Client: The target is the ribonuclease VapC from Archaeoglobi: MKVFFDTNFLVSLIVETEFSERARKVLESYIDSDFITSINVLEEVSFILRKLMKMRNEDMVEKLRKLLEGLEIEVIEHLPLEEFFEVLREYPLLPNDALIAATCRYYGIRRIATFDEDFKRVDFLEIITEGF

The starting design is an 83-residue minibinder: MKSKSMEAEDREEFLEAVFPDGDDEHQKKAFELYHKFQKKQKKLRYKLLEGDLSEEEIKEILKQMEKDEEEFLKELREVEKNQ

The two are predicted to dock like this:
């Protein structure tokens, strides 16, 4: 079973947010899953940690590395351009959301861990964080 | 006796090491403000995406987005002052 980690879910694993307790419970419930994220999510996470949380670059990289290695999170770095364009055409999503949705569809990921309701617009994704 | 899984203990210890040690109320407040701001921005961005808007309507939405950002940054500076 594959689970995609969105930006606010990953941030809530790294620093204390109003979602951190829920994020931990979701991890425990899905611990046997294959955890996946993408390079564009890590870029967004990095922005939040550095600019919003004032994290030092060295500390940020260390925390990201520990999280990715410790949970064995696979980082997707490639998406065919036409897959992205297809989702942009089919769904009224903001480009970042469309990129995540296209990545999930192309790699057969049907579950997403997120605390935003944006992905309710995407009929092939299940938001697993609901109910926690 | 082999009483428990090494993987289960490693996962719990790892999770505790990743999360911050204590409660950081300033980080929580900063993220809460950011999340609320992002929700407002997303609503306006979807209006720009979904609508067949006049130039004037687009300008009004962009103006509102700037206004919301200024308010967010002002509120964020207040949180940072209390650190």
């Amino acid at each position: 079973m594959k689970v995609f980690f969105d930006t606010n879910f990953l941030v809530s694993l790294i620093v204390e947010t109003e979602f951190s307790e829920r994020a931990r419970k979701v991890l425990e419930s899905y611990i046997d899953s294959d955890f996946i994220t993408s390079i564009n999510v890590l870029e967004e996470v990095s922005f939040i940690l550095r600019k919003l949380m004032k994290m030092r670059n060295e500390d940020m990289v260390e925390k990201l590395r520990k999280l990715l290695e410790g949970l064995e999170i696979e980082v997707i770095e490639h998406l065919p351009l036409e897959e992205f364009f297809e989702v942009l055409r089919e769904y009224p999503l903001l480009p970042n959301d469309a990129l995540i949705a296209a990545t999930c569809r192309y790699y057969g990921i049907r579950r997403i861990a997120t605390f935003d309701e944006d992905f309710k617009r995407v009929d092939f994704l299940e938001i697993i964080t609901e109910g926690f | 006796m082999k009483s428990k899984s090494m993987e289960a203990e490693d996962r719990e210890e790892f999770l505790e090491a990743v999360f911050p040690d204590g409660d950081d109320e300033h980080q929580k407040k900063a993220f809460e403000l950011y999340h609320k701001f992002q929700k407002k921005q997303k609503k306006l961005r979807y209006k720009l995406l979904e609508g067949d808007l006049s130039e004037e309507e687009i300008k009004e939405i962009l103006k509102q987005m700037e206004k919301d950002e200024e308010e967010f940054l002002k509120e964020l500076r207040e949180v940072e002052k209390n650190q």

How does it sit?

Consultant: Its first helix lies against target L27, I31 and K66 to L71, and the following loop passes target E16 and R24. The long second helix runs from target M53 past F19 to L94 and an acidic patch, D97, D116 and D118. The third helix touches target L52 and K54. All structures and outcomes here are computed, and none is confirmed by experiment.

Client: What does E32L/L49I/E80S do? Binder E32 grazes target E18, L49 packs against target P92 and L93, and E80 forms a salt bridge with target K54.

Consultant: It underperforms the start in silico. No reliable pose emerges, so the contacts cannot say which mutation is responsible.

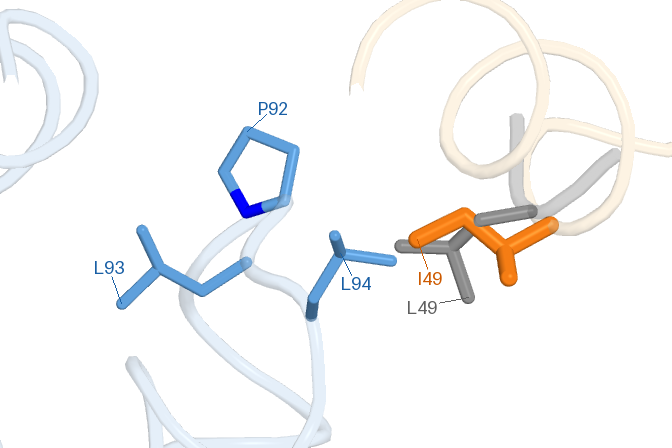
L49I beside target P92, L93 and L94, with the old side chain gray, the new one orange and the target blue. Throughout, dashed lines are the polar contacts of just the one model drawn; some don't hold up in repeat predictions, and the text doesn't count them.

Client: And Y46R? The binder's tyrosine rests on target L93, L94 and R121, hydrogen bonding to D97 and the L94 backbone.

Consultant: By the model, it is about as likely to bind, so the start remains the template. Arginine pairs with target D118 but sits near the positive R121. The new salt bridge may offset the lost hydrogen bonds.

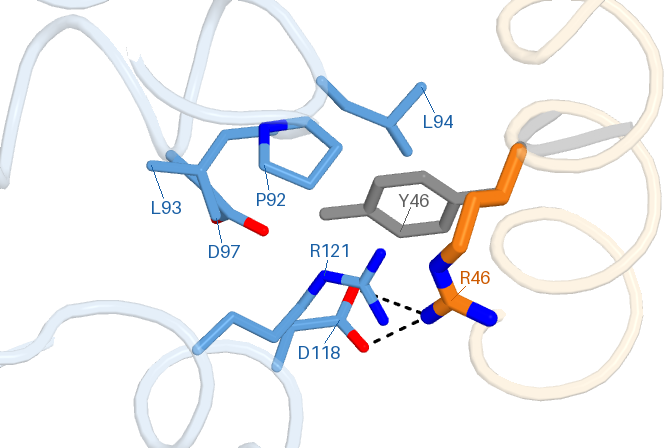
Y46R with target L94, D97, D118 and R121.

Client: What about Y34W/Y46F/L49F? Binder Y34 lies on target I48 and L52, while Y46 and L49 cover the target loop from P92 to L94.

Consultant: This design is less likely to bind, by the model, and has no dependable pose. Larger side chains could crowd the interface, and phenylalanine lacks Y46's hydroxyl, but these effects cannot be separated.

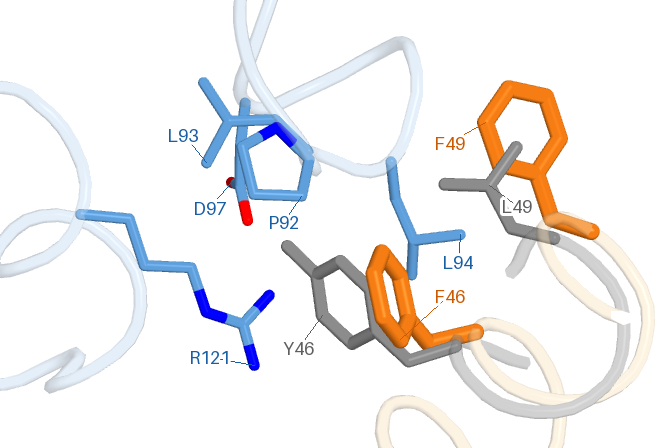
Y46F and L49F near target P92, L93, L94, D97 and R121.

Client: Binder D21, in the loop, has no steady partner. How does D21P fare?

Consultant: It outperforms the start in silico and becomes the template. Proline packs against target R24, while binder F19 shifts from target L13 and R24 to I14 and K63. Proline restricts the backbone, so it plausibly steadies the loop in a useful shape.

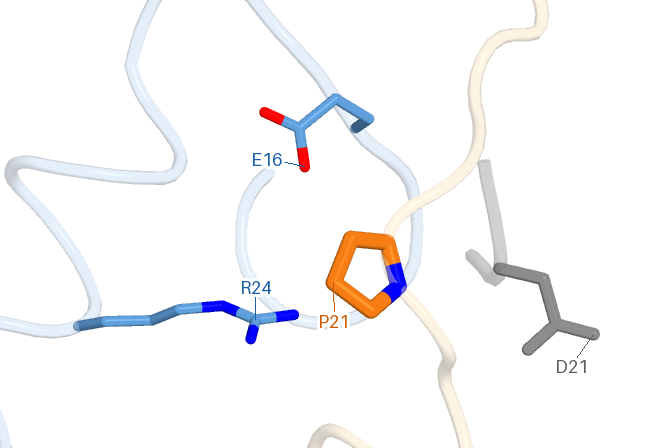
D21P with target E16 and R24.

Client: Take A8I/R11M/E50Y. Binder A8 touches target I31. R11 hydrogen bonds to that residue's backbone and packs on target I31, F35 and L71, and E50 pairs with target R121.

Consultant: It underperforms badly in silico, with no trustworthy pose. Losing the arginine's hydrogen bond or the glutamate's salt bridge could matter, as could the added bulk at position 8.

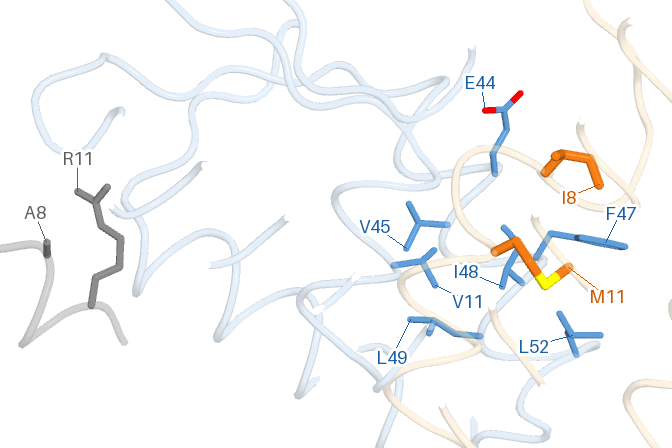
R11M and A8I, with the variant laid onto the earlier design's pose, and target residues including V11, F47, I48 and L52.

Client: And F14M/E32H/E80A? Binder F14 lies on target K66, G70 and L71, E32 on target E18, and E80 pairs with target K54.

Consultant: It roughly matches the template in silico and is not kept. Methionine retains only target G70, histidine hydrogen bonds to target E18, and alanine gives up the salt bridge. Gains and losses may cancel, though the bridge to K54 appears dispensable here.

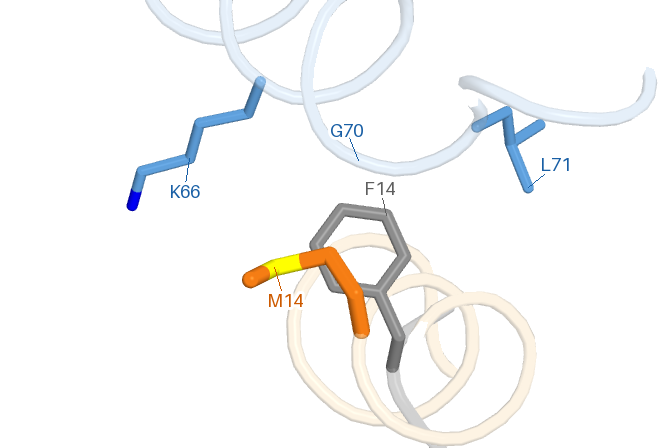
F14M with target K66, G70 and L71.

Client: What happens with K4Y/Y34K/L76F? Binder K4 has no stable contact, Y34 covers target I48 and L52, and L76 also meets L52.

Consultant: By the model, binding is far less likely, and no convincing pose forms. A charged lysine seems ill suited to that hydrophobic patch, although the other mutations may contribute.

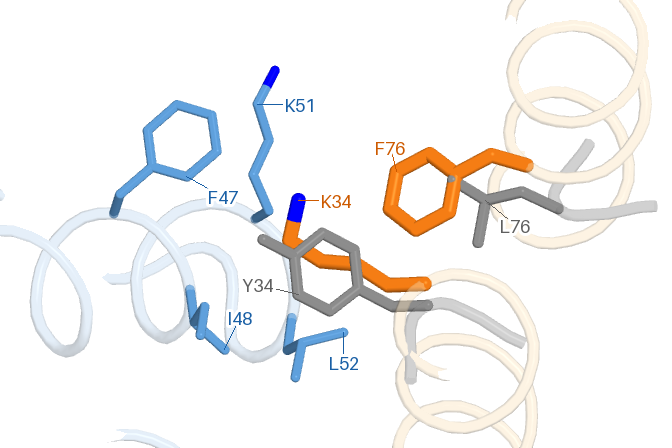
Y34K and L76F near target F47, I48, K51 and L52.

Client: What of Y46R on the template carrying P21? The tyrosine has its earlier contacts and also touches target D118.

Consultant: Here it underperforms in silico. Arginine again pairs with target D118 near R121, but no longer packs against R121, and binder K42 loses its packing on D118. The salt bridge seems at most to break even against tyrosine's packing and hydrogen bonds.

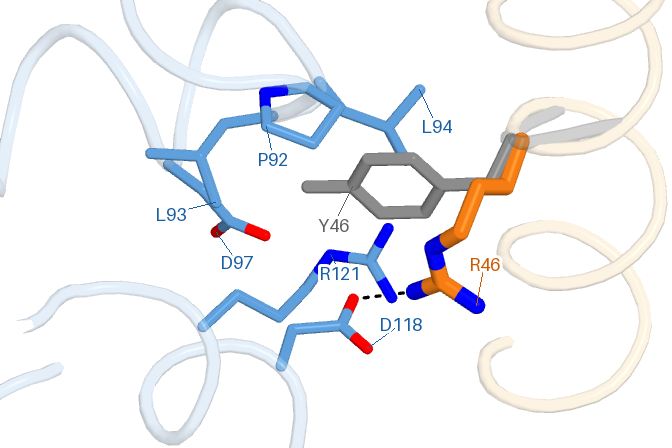
Y46R among target L93, L94, D97, D118 and R121.

Client: How about E12L/K28Y? Binder E12 sits close to the like-charged target E28, and binder K28 touches target T17.

Consultant: The pair is more likely to bind, by the model, and is carried forward. Leucine packs against target E28, and tyrosine spreads over target E16, T17 and E18. Relief from repulsion and broader packing are both plausible causes.

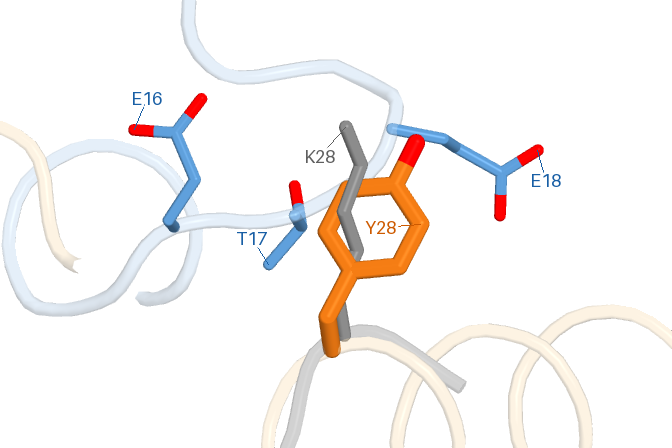
K28Y with target E16, T17 and E18.

Client: Binder F19 now rests on target I14, K63 and L67. What does F19L do?

Consultant: There is no real change in silico, so phenylalanine stays. Leucine settles on target L13 instead, suggesting that this loop can accommodate another hydrophobic side chain.

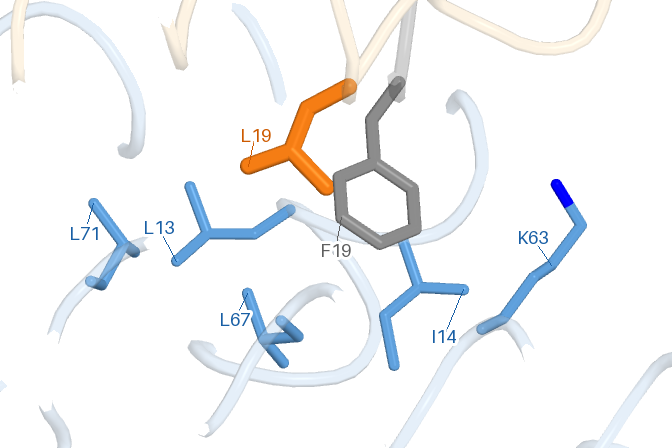
F19L with target L13, I14, K63, L67 and L71.

Client: And K4G/G22E/H26F? The backbone of binder K4 hydrogen bonds to target E72, G22 brushes target E16, and H26 has no regular partner.

Consultant: This design outperforms the template in silico and replaces it. Glutamate forms a salt bridge with target K63 and a backbone-to-backbone hydrogen bond with target E16. Phenylalanine packs on target M53 and K54, while glycine only skims target D32. The new contacts at 22 and 26 probably help, but neither is isolated.

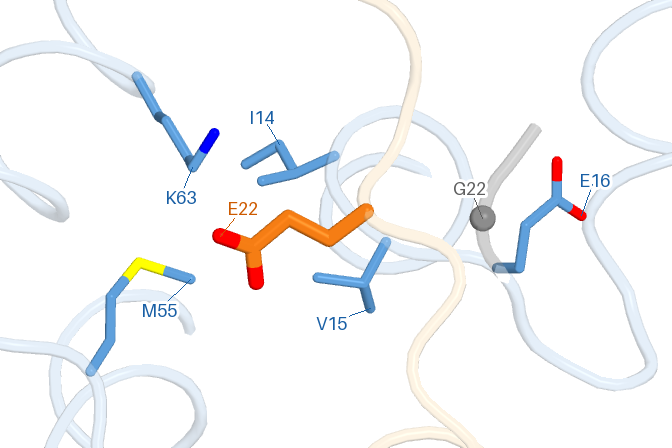
G22E with target I14, V15, E16, M55 and K63.

Client: Consider P21E/E22D/K42L. Binder P21 lies on target V15 and E16, and E22 holds target K63 and the E16 backbone. K42 touches target L94 and forms salt bridges with D97, D116 and D118.

Consultant: By the model, it is less likely to bind. Both loop positions lose steady contact, and leucine hardly reaches target L94 and D118. Aspartate may be too short, the loop may loosen without proline, and leucine cannot complement the acidic patch.

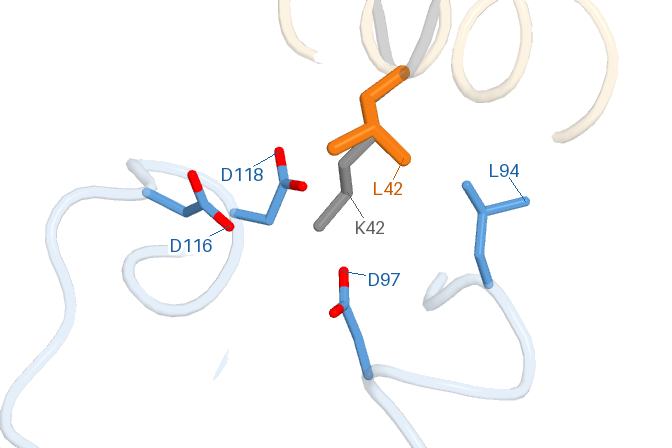
K42L with target L94, D97, D116 and D118.

Client: What about F31D? The binder's ring sits among target N8, V11, T17, F19, I48 and M53.

Consultant: In silico it underperforms by a wide margin, and no reliable pose remains. This single mutation points directly to position 31. Aspartate probably leaves a largely hydrophobic pocket unfilled and pays a penalty for burying its charge.

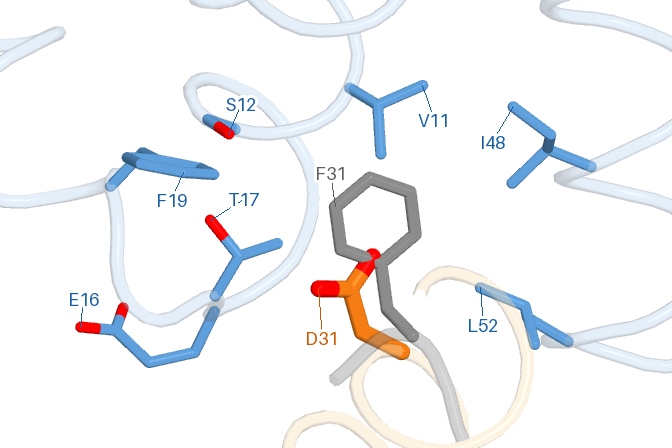
F31D with target V11, T17, F19, I48 and L52.

Client: And V18G/D23E/H35Y? Binder V18 has no consistent contact, D23 grazes target E16, and H35 packs on target F19.

Consultant: It is more likely to bind, by the model, and becomes the template. Tyrosine keeps target F19 and adds a hydrogen bond to the backbone of target F115. Glycine makes no steady contact, and glutamate sits near the like-charged target E16. Tyrosine is the most plausible source of the gain, though it is not tested alone.

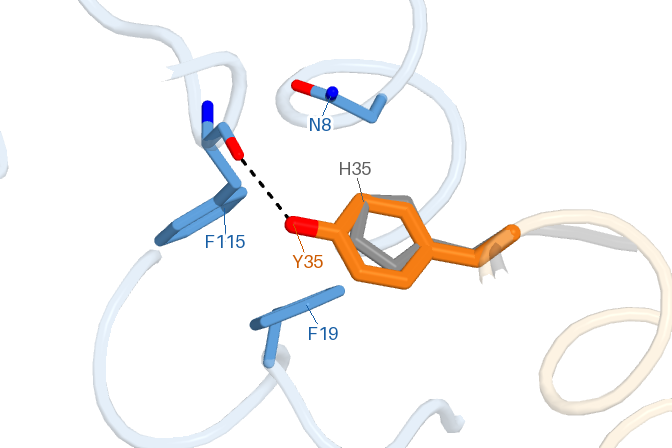
H35Y with target N8, F19 and F115.

Client: How does A30P/Y35F fare? Binder A30 touches target L52, and Y35 has the contacts just described.

Consultant: It heavily underperforms in silico. Proline scarcely touches target L52, and phenylalanine packs on target N8, V11, T17 and F19 but loses the bond to F115. That loss may count, and proline is likely to distort the second helix right beside binder F31.

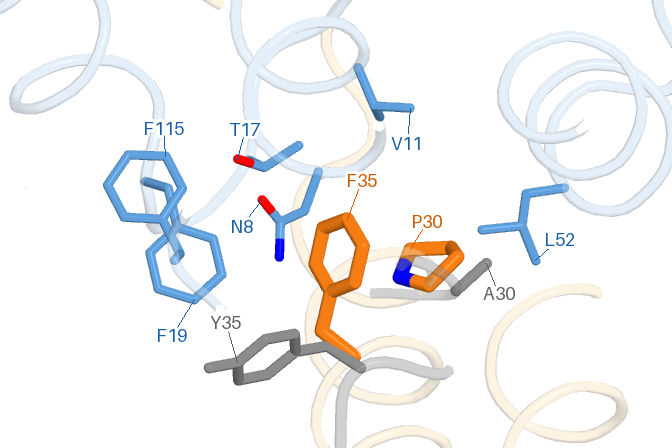
Y35F and A30P with target N8, V11, T17, F19, L52 and F115.

Client: What about F19G/A30W/L76I? Binder F19 lies on target I14, K63, K66 and L67, while A30 and L76 both touch target L52.

Consultant: Binding is less likely, by the model. Glycine trades that packing for a backbone hydrogen bond to target R24, tryptophan meets target K51 and L52, and isoleucine loses contact. Binder E22 also loses its backbone bond to target I14. The loop may need a hydrophobic anchor, though the other mutations could share the blame.

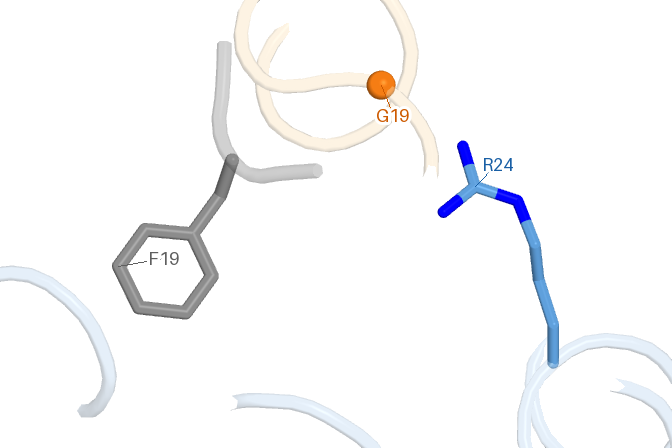
F19G near target R24, with the old binder laid onto the new pose.

Client: Which design is best overall?

Consultant: The one carrying K4G/E12L/V18G/D21P/G22E/D23E/H26F/K28Y/H35Y. It far outperforms the start in silico, with a confidently predicted interface. Its sequence is: MKSGSMEAEDRLEFLEAGFPPEEDEFQYKAFELYYKFQKKQKKLRYKLLEGDLSEEEIKEILKQMEKDEEEFLKELREVEKNQ

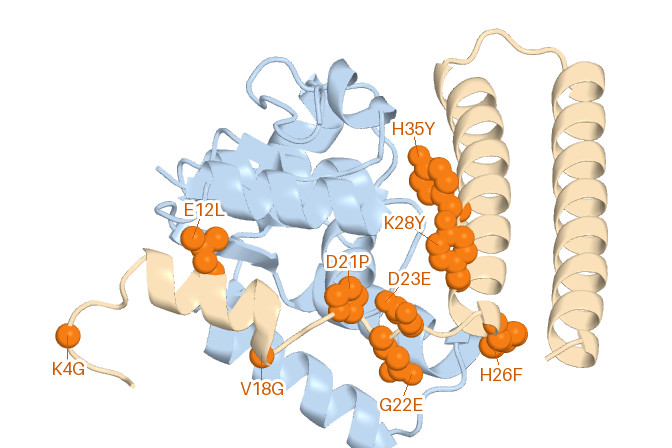
The final complex, with the target pale blue, the binder pale orange and side chains that differ from the start as orange spheres.

Client: So what does this target want from a binder?

Consultant: The predictions favor a hydrophobic, aromatic face on the second helix. Binder F31 fills the pocket around target V11, F19 and I48, with Y34 on target I48 and L52 and Y35 reaching the backbone of target F115. Binder F26 and Y28 extend that face. Farther along, they favor a positive K42 at the acidic patch, with Y46 and L49 on the target loop around L94.

In the binder's loop, they favor a hydrophobic residue at 19, proline at 21 and glutamate at 22, facing target K63. On the first helix, they favor keeping R11 against the target's I31 backbone and an uncharged L12 beside target E28.

They argue against charge at binder positions 31 and 34, proline within the second helix, and removing the loop's anchors. The evidence is clearest for F31 and P21, each isolated by a single mutation, while most other preferences are inferred from mutations made together.